The target was a conserved domain protein from [Ruminococcus] torques: MYTDTKTVGRKFELKAIMDNTSAYVDIEVNGELVRVKGKLAEGETFVLDTAKLTAKVVDSDTGETIRNGLSQLDELVFPELNPGGNEVLVSVSSAVFTELTIRGRSR

The starting antibody Fv, with heavy chain (HC) and light chain (LC) each numbered sequentially, was: VH: QVQLQQSGGGLVQPGGSMKIFCAASGFDFSKRAMDWVRQSPEKGLEWVAEIKNIYQDYETYYAESVKGRFTITRDDSKSRMSLQMNSLRAEDTGIYYCSGKIKGISYWGQGTTVTVSS VL: DIQLTQTPLSLPVSLGDQASISCRSSQSDVIVIFPTDLHWYLQKPGQSPKLLIYKVSKLLSGVPDRFSGSGSGTDFTLKISSVEAEDLGVYFCSQDLENPTFGGGTKLEIK

Predicted structure:
Amino acid sequence: MYTDTKTVGRKFELKAIMDNTSAYVDIEVNGELVRVKGKLAEGETFVLDTAKLTAKVVDSDTGETIRNGLSQLDELVFPELNPGGNEVLVSVSSAVFTELTIRGRSR
Amino acid sequence: QVQLQQSGGGLVQPGGSMKIFCAASGFDFSKRAMDWVRQSPEKGLEWVAEIKNIYQDYETYYAESVKGRFTITRDDSKSRMSLQMNSLRAEDTGIYYCSGKIKGISYWGQGTTVTVSS
Amino acid sequence: DIQLTQTPLSLPVSLGDQASISCRSSQSDVIVIFPTDLHWYLQKPGQSPKLLIYKVSKLLSGVPDRFSGSGSGTDFTLKISSVEAEDLGVYFCSQDLENPTFGGGTKLEIK
């Protein structure tokens, strides 16, 4: 298996409008569930970095960290992607999903 | 009004060096990642390098074709980005554009021609 | 790196024709979820590329609504419903999901 950062580490970048504490977005990666809960505003991006094992809410435009995002995860789950095909499903409750981007490289 | 004004460029022999510049105005330069993209008839548009902003620790990234030869830097106090190009080769010939993304929209400078020829 | 292949390389038209330009991306080890960071630029002679469409289908402010973008996965299309003289030039697709790459260009020109 190729073991450099482009084959193992990933950033999951979620944009959604979650305007109450009961809101959540579920991201299911090959059957493994990541639930992002609570509040997320327009202009904010929730970033789950599986290489650095971090979760942050950042300004979508500048990348400035607004807050630590770990408390917005139901469980500390950092999904791994397989080489080749992966199944990714998104579902929401009391939230407006905008986009999910999975990146193998910071930019 | 966003403006990216480029300067530098010209003719240089293979193996030579050159530095080109991009001066920004009309936005908060310090909060933006900045890129160089070059264009040639042979290869079309080709990304060259990126320098991140202060929130991403000014990290730099290079295309494999220029890694080790080119250095991207910035001076936020002058709202200026630079590209130092060393060990230049004929295939580095092209028009070099600086670029920045502001609220999801890419803005480009006017272009600077670099010609590497004997 | 993700390679982008544009077709056709040259698209001769008469004014008023519909035009359609295709961009196909290579597979990479990066997983892409909607919306995709795929963009379209127009470059006129002596000018830098100008953004027209970002994230597949979003028109930049001031771009006429005769332009549209669509696609998903690896196949993307730019369409012009009725070509005007100001639309002539070279069109490029680009992606920035990883290191940015660009298509080879499609020249829209008069027959």

All the structures and binding outcomes here were predicted by computer, not measured.

## Variant 1: HC Arg32His

We begin in CDR-H1, where HC Arg32His was predicted to be beneficial. The arginine had formed a salt bridge with target Asp61 and hydrogen-bonded to its backbone, whereas histidine only grazed target Asp61 and Thr62. Those losses did not explain the gain, but this variant became the running best.

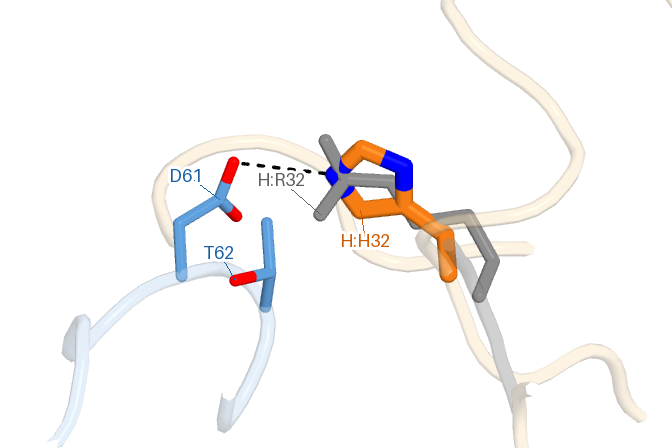
HC Arg32His beside target Asp61 and Thr62, with the old side chain gray, the new one orange and target residues blue. Dashes in these pictures mark polar contacts in a single prediction; a bond that most other predictions lack is treated as absent in the text.

## Variant 2: HC Tyr55Leu/LC Asp37Glu

With HC Tyr55Leu/LC Asp37Glu, predicted affinity fell sharply, and the pair was dropped. The CDR-H2 tyrosine had rested on the target's Thr62–Glu64 loop and hydrogen-bonded to Glu64, while the CDR-L1 aspartate had sat near another acid, target Glu99. The new complex could not be modelled reliably, so the cause stayed unclear.

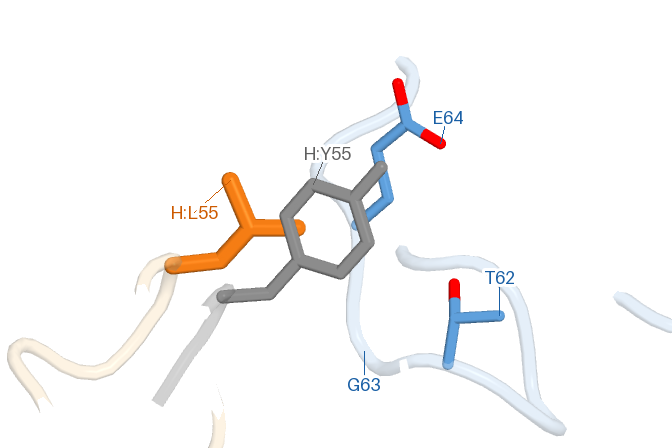
HC Tyr55Leu with target Thr62, Gly63 and Glu64.

## Variant 3: HC Lys103Met

HC Lys103Met, in CDR-H3, was predicted to be neutral and was not kept. Both residues lay against target Asp61 and hydrogen-bonded to it through their backbone. Despite that acidic neighbor, the lysine's charge apparently contributed little.

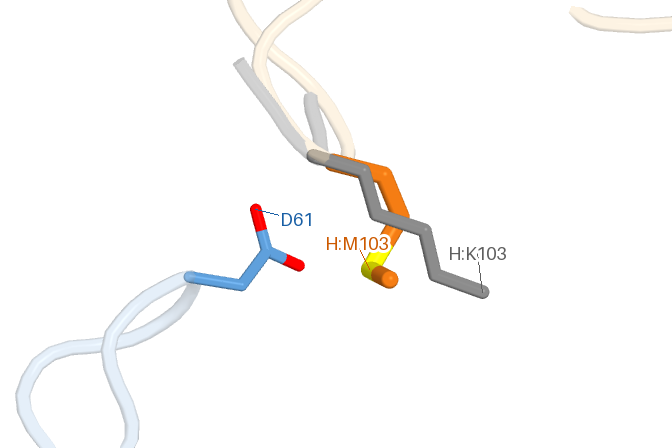
HC Lys103Met next to target Asp61.

## Variant 4: LC Phe34Asn

In CDR-L1, LC Phe34Asn was predicted to boost binding and joined the running best. Phenylalanine had only skimmed the target strand from Phe97 to Leu100. Asparagine settled against target Phe97 and hydrogen-bonded to the backbone of Thr98.

Contacts with target Glu99 shifted too: LC Val32 and the LC Thr36 backbone engaged it, while LC Pro35 let go and LC Lys55 lost its salt bridge. The smaller, polar residue probably let the loop fit the strand more closely.

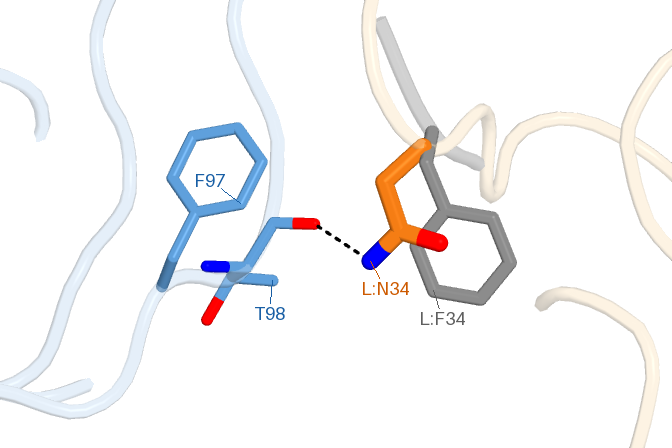
LC Phe34Asn alongside target Phe97 and Thr98.

## Variant 5: HC His32Asn/LC Asn99Trp

HC His32Asn/LC Asn99Trp was computed to be unfavorable and was set aside. In CDR-L3, tryptophan traded a hydrogen bond to target Arg107 for packing against it. Meanwhile, HC position 32 lost its faint contact with target Asp61 and Thr62. The missing hydrogen bond was a plausible cause, though either mutation could have been responsible.

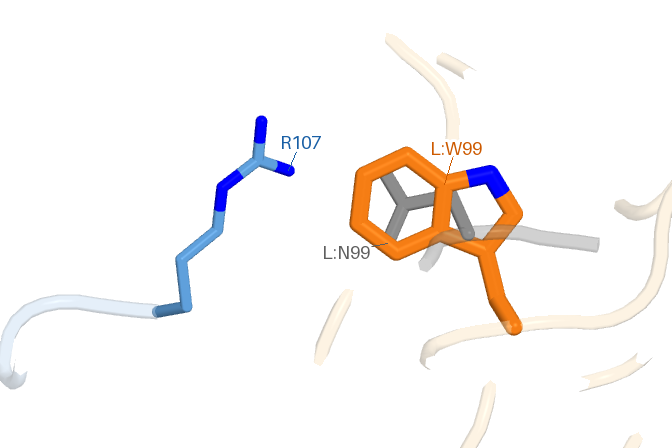
LC Asn99Trp with target Arg107.

## Variant 6: LC Val30Ile

Predicted affinity held steady with LC Val30Ile, so the running best stood. Valine and isoleucine both leaned on target Arg103 from CDR-L1, and the extra carbon seemed to add little.

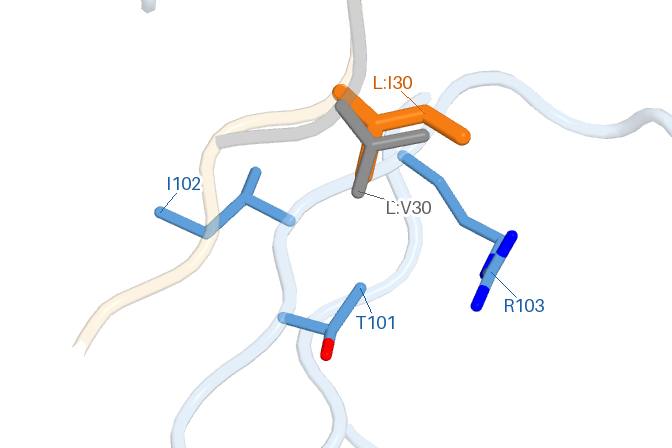
LC Val30Ile near target Thr101, Ile102 and Arg103.

## Variant 7: LC Ser28Lys/LC Ile31Met

The CDR-L1 pair LC Ser28Lys/LC Ile31Met was predicted to be neutral and was not adopted. LC position 28 had no lasting contact either way. Methionine kept the backbone pairing and packing with target Ile102, but lost isoleucine's contacts with target Leu81 and Val88. New interactions elsewhere, including a salt bridge from LC Glu98 to target Arg103, may have compensated.

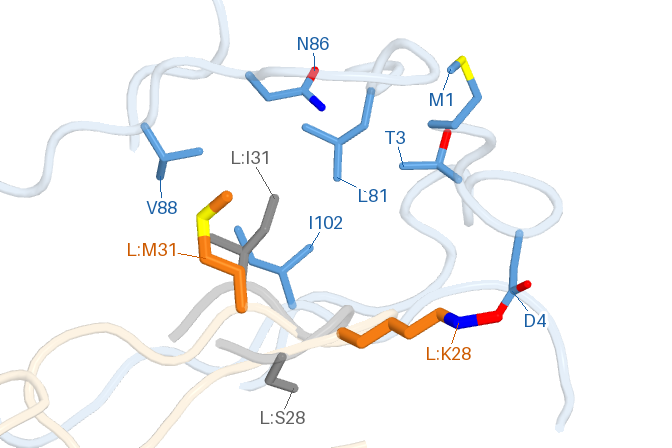
LC Ser28Lys/LC Ile31Met with target residues including Leu81, Val88 and Ile102.

## Variant 8: LC Ile33Val

LC Ile33Val was expected neither to help nor to hurt, and isoleucine stayed. The shorter CDR-L1 residue still paired with the backbone of target Leu100 and touched target Val90, Phe97 and Leu100, exchanging Val88 for Tyr2. This hydrophobic patch appeared to accept either branched side chain.

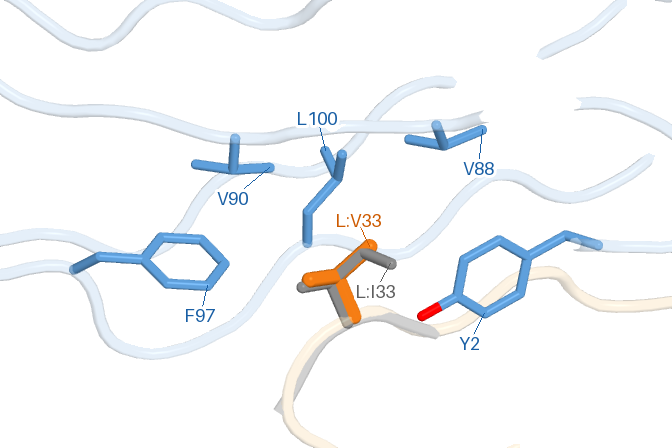
LC Ile33Val among target Tyr2, Val88, Val90, Phe97 and Leu100.

## Variant 9: HC Lys31Leu/LC Asp29Arg

HC Lys31Leu/LC Asp29Arg was predicted to diminish binding greatly and was discarded. In CDR-H1, leucine retained little of lysine's packing against target Thr62. In CDR-L1, arginine lost aspartate's marginal contact with target Asp4. HC Tyr55 also gave up its packing on target Thr62 and its hydrogen bond to Glu64. Despite new salt bridges to target Arg105 and Arg107, the heavy chain seemed less well seated, for which neither mutation could be singled out.

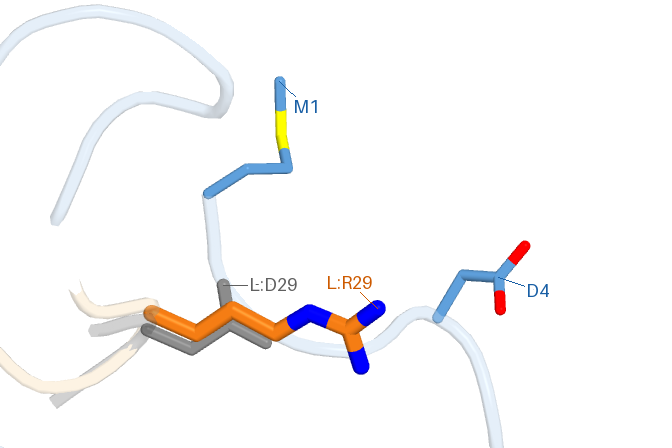
LC Asp29Arg with target Met1 and Asp4.

## Variant 10: LC Asn34Leu/LC Thr36His

Back in CDR-L1, LC Asn34Leu/LC Thr36His was expected to hurt, and it went no further. Leucine made a backbone hydrogen bond with target Glu99 but lost asparagine's contacts with target Phe97 and Thr98. Histidine lost threonine's backbone and side-chain hydrogen bonds to that same glutamate. LC Pro35 and LC Lys55 resumed their original contacts, suggesting that the arrangement gained in variant 4 had come undone.

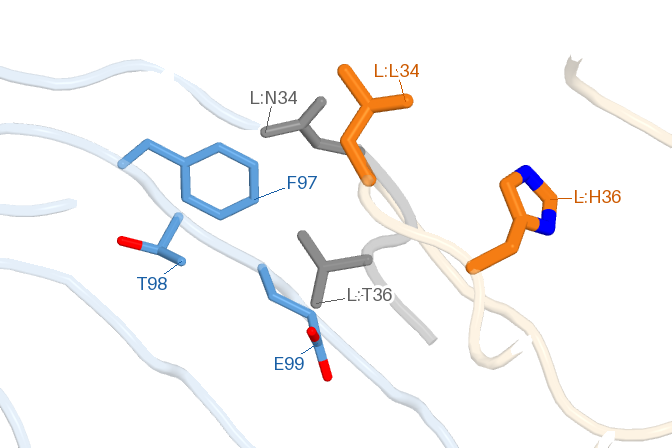
LC Asn34Leu/LC Thr36His along target Phe97, Thr98 and Glu99.

## Variant 11: LC Ile31Glu/LC Thr36Arg

Predicted affinity fell with LC Ile31Glu/LC Thr36Arg, leaving the running best unchanged. Glutamate preserved the backbone pairing with target Ile102 but not the packing against target Leu81, Val88 and Ile102, a nonpolar surface poorly suited to a charge. Arginine lay against target Glu99 and kept the backbone hydrogen bond, yet lost threonine's side-chain bond without forming a salt bridge. Both changes may have contributed.

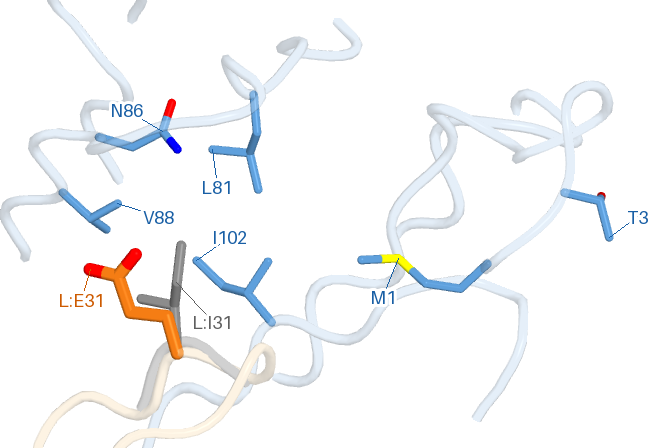
LC Ile31Glu with target residues including Leu81, Val88 and Ile102.

## Variant 12: HC Tyr55Leu/LC Ile31Leu

HC Tyr55Leu/LC Ile31Leu was computed to be strongly unfavorable and was rejected. The HC leucine touched only target Glu64, without tyrosine's hydrogen bond or its packing on target Thr62 and Gly63. The LC leucine kept most contacts, swapping target Leu81 for Thr3. Two steep predicted losses now shared HC Tyr55Leu, which made it the likelier cause, although it was never tested alone.

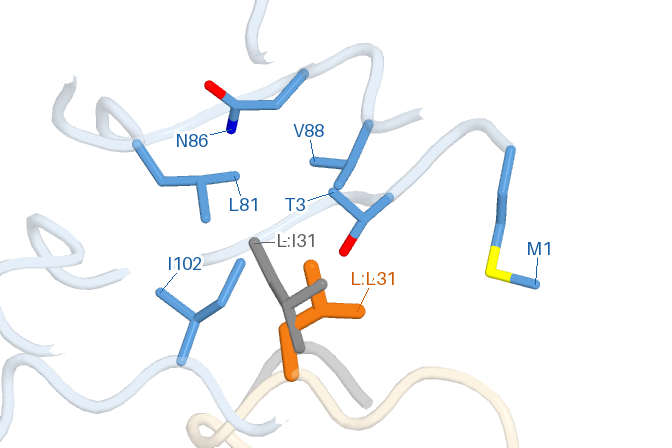
LC Ile31Leu with target residues including Thr3, Leu81, Val88 and Ile102.

## Variant 13: LC Val30Ile/LC Asp37Ser

Predicted affinity rose with LC Val30Ile/LC Asp37Ser, and both mutations were carried forward. Isoleucine rested on target Arg103, just as valine had. Serine hardly reached target Glu99, but it removed a negative charge from beside that acid. Since LC Val30Ile alone had been predicted to be neutral, relief of this repulsion was the likeliest explanation.

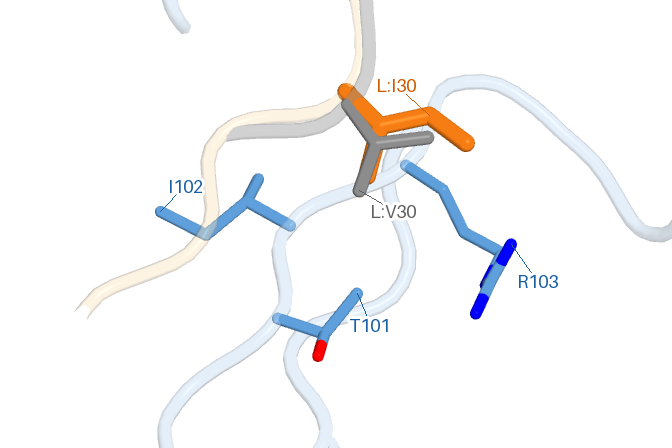
LC Val30Ile beside target Thr101, Ile102 and Arg103.

## Variant 14: LC Asn99Gly

LC Asn99Gly was predicted to be deleterious, so asparagine remained in CDR-L3. Without a side chain, this position lost its hydrogen bond to target Arg107 and merely brushed it. LC Ile31 also slipped off target Val88. Together with variant 5, this suggested that the target arginine favored a polar partner here.

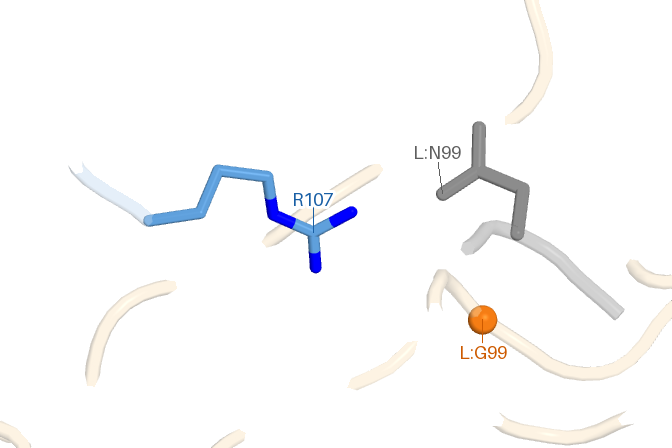
LC Asn99Gly next to target Arg107.

## Variant 15: HC Tyr55Val/LC Ser37Tyr

HC Tyr55Val/LC Ser37Tyr was computed to be favorable and became the running best. Valine sat against target Gly63 and Glu64, giving up the contact with Thr62 and the hydrogen bond to Glu64. The LC tyrosine, uncharged like serine, only grazed target Glu99. These contacts did not account for the gain or assign it to either mutation, but the HC tyrosine was evidently replaceable in this combination.

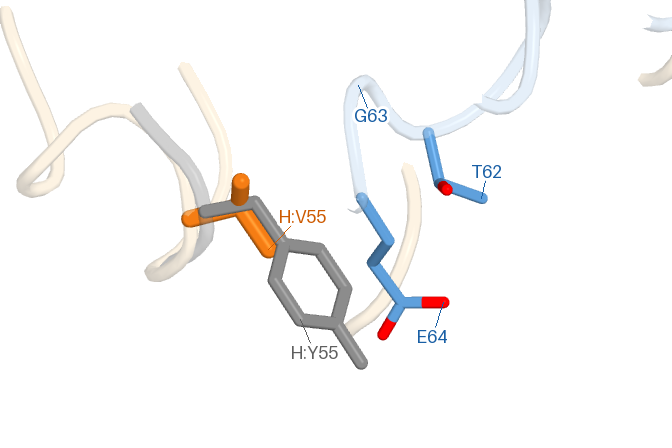
HC Tyr55Val beside target Thr62, Gly63 and Glu64.

## What the predictions favored

Variant 15 was the best design overall, with predicted binding far above the start. It carried HC Arg32His/HC Tyr55Val/LC Val30Ile/LC Phe34Asn/LC Asp37Tyr.

Its sequence was: VH: QVQLQQSGGGLVQPGGSMKIFCAASGFDFSKHAMDWVRQSPEKGLEWVAEIKNIVQDYETYYAESVKGRFTITRDDSKSRMSLQMNSLRAEDTGIYYCSGKIKGISYWGQGTTVTVSS VL: DIQLTQTPLSLPVSLGDQASISCRSSQSDIIVINPTYLHWYLQKPGQSPKLLIYKVSKLLSGVPDRFSGSGSGTDFTLKISSVEAEDLGVYFCSQDLENPTFGGGTKLEIK

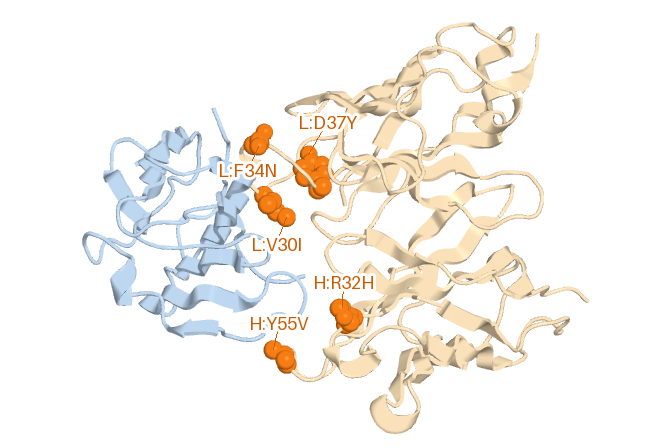
The whole final complex, with the target pale blue, the binder pale orange and side chains that differ from the start as orange spheres.

So what did this target want from a binder? The predictions favored a CDR-L1 laid along the target's Phe97–Arg103 strand. Hydrophobic residues at LC 31 and 33 paired with that strand's backbone and covered target Val88, Val90, Phe97, Leu100 and Ile102. Isoleucine served at both, and valine was tolerated at LC 33. Small hydrogen-bonding residues, asparagine and threonine, suited LC 34 and 36, and an uncharged residue suited LC 37.

On the target's loops, the favored design met Arg107 with a hydrogen bond from LC Asn99 and a salt bridge from HC Glu50. It engaged target Asp61–Glu64 through HC Lys31, His32, Asn53 and Val55 and the backbone of HC 103, where charge seemed dispensable.

The predictions argued against an acid beside target Glu99 and against removing the polar side chain at LC 99. Less certainly, because those mutations came in pairs, they disfavored glutamate at LC 31, bulkier replacements at LC 34 and 36, leucine at HC 55, and the combination HC Lys31Leu/LC Asp29Arg.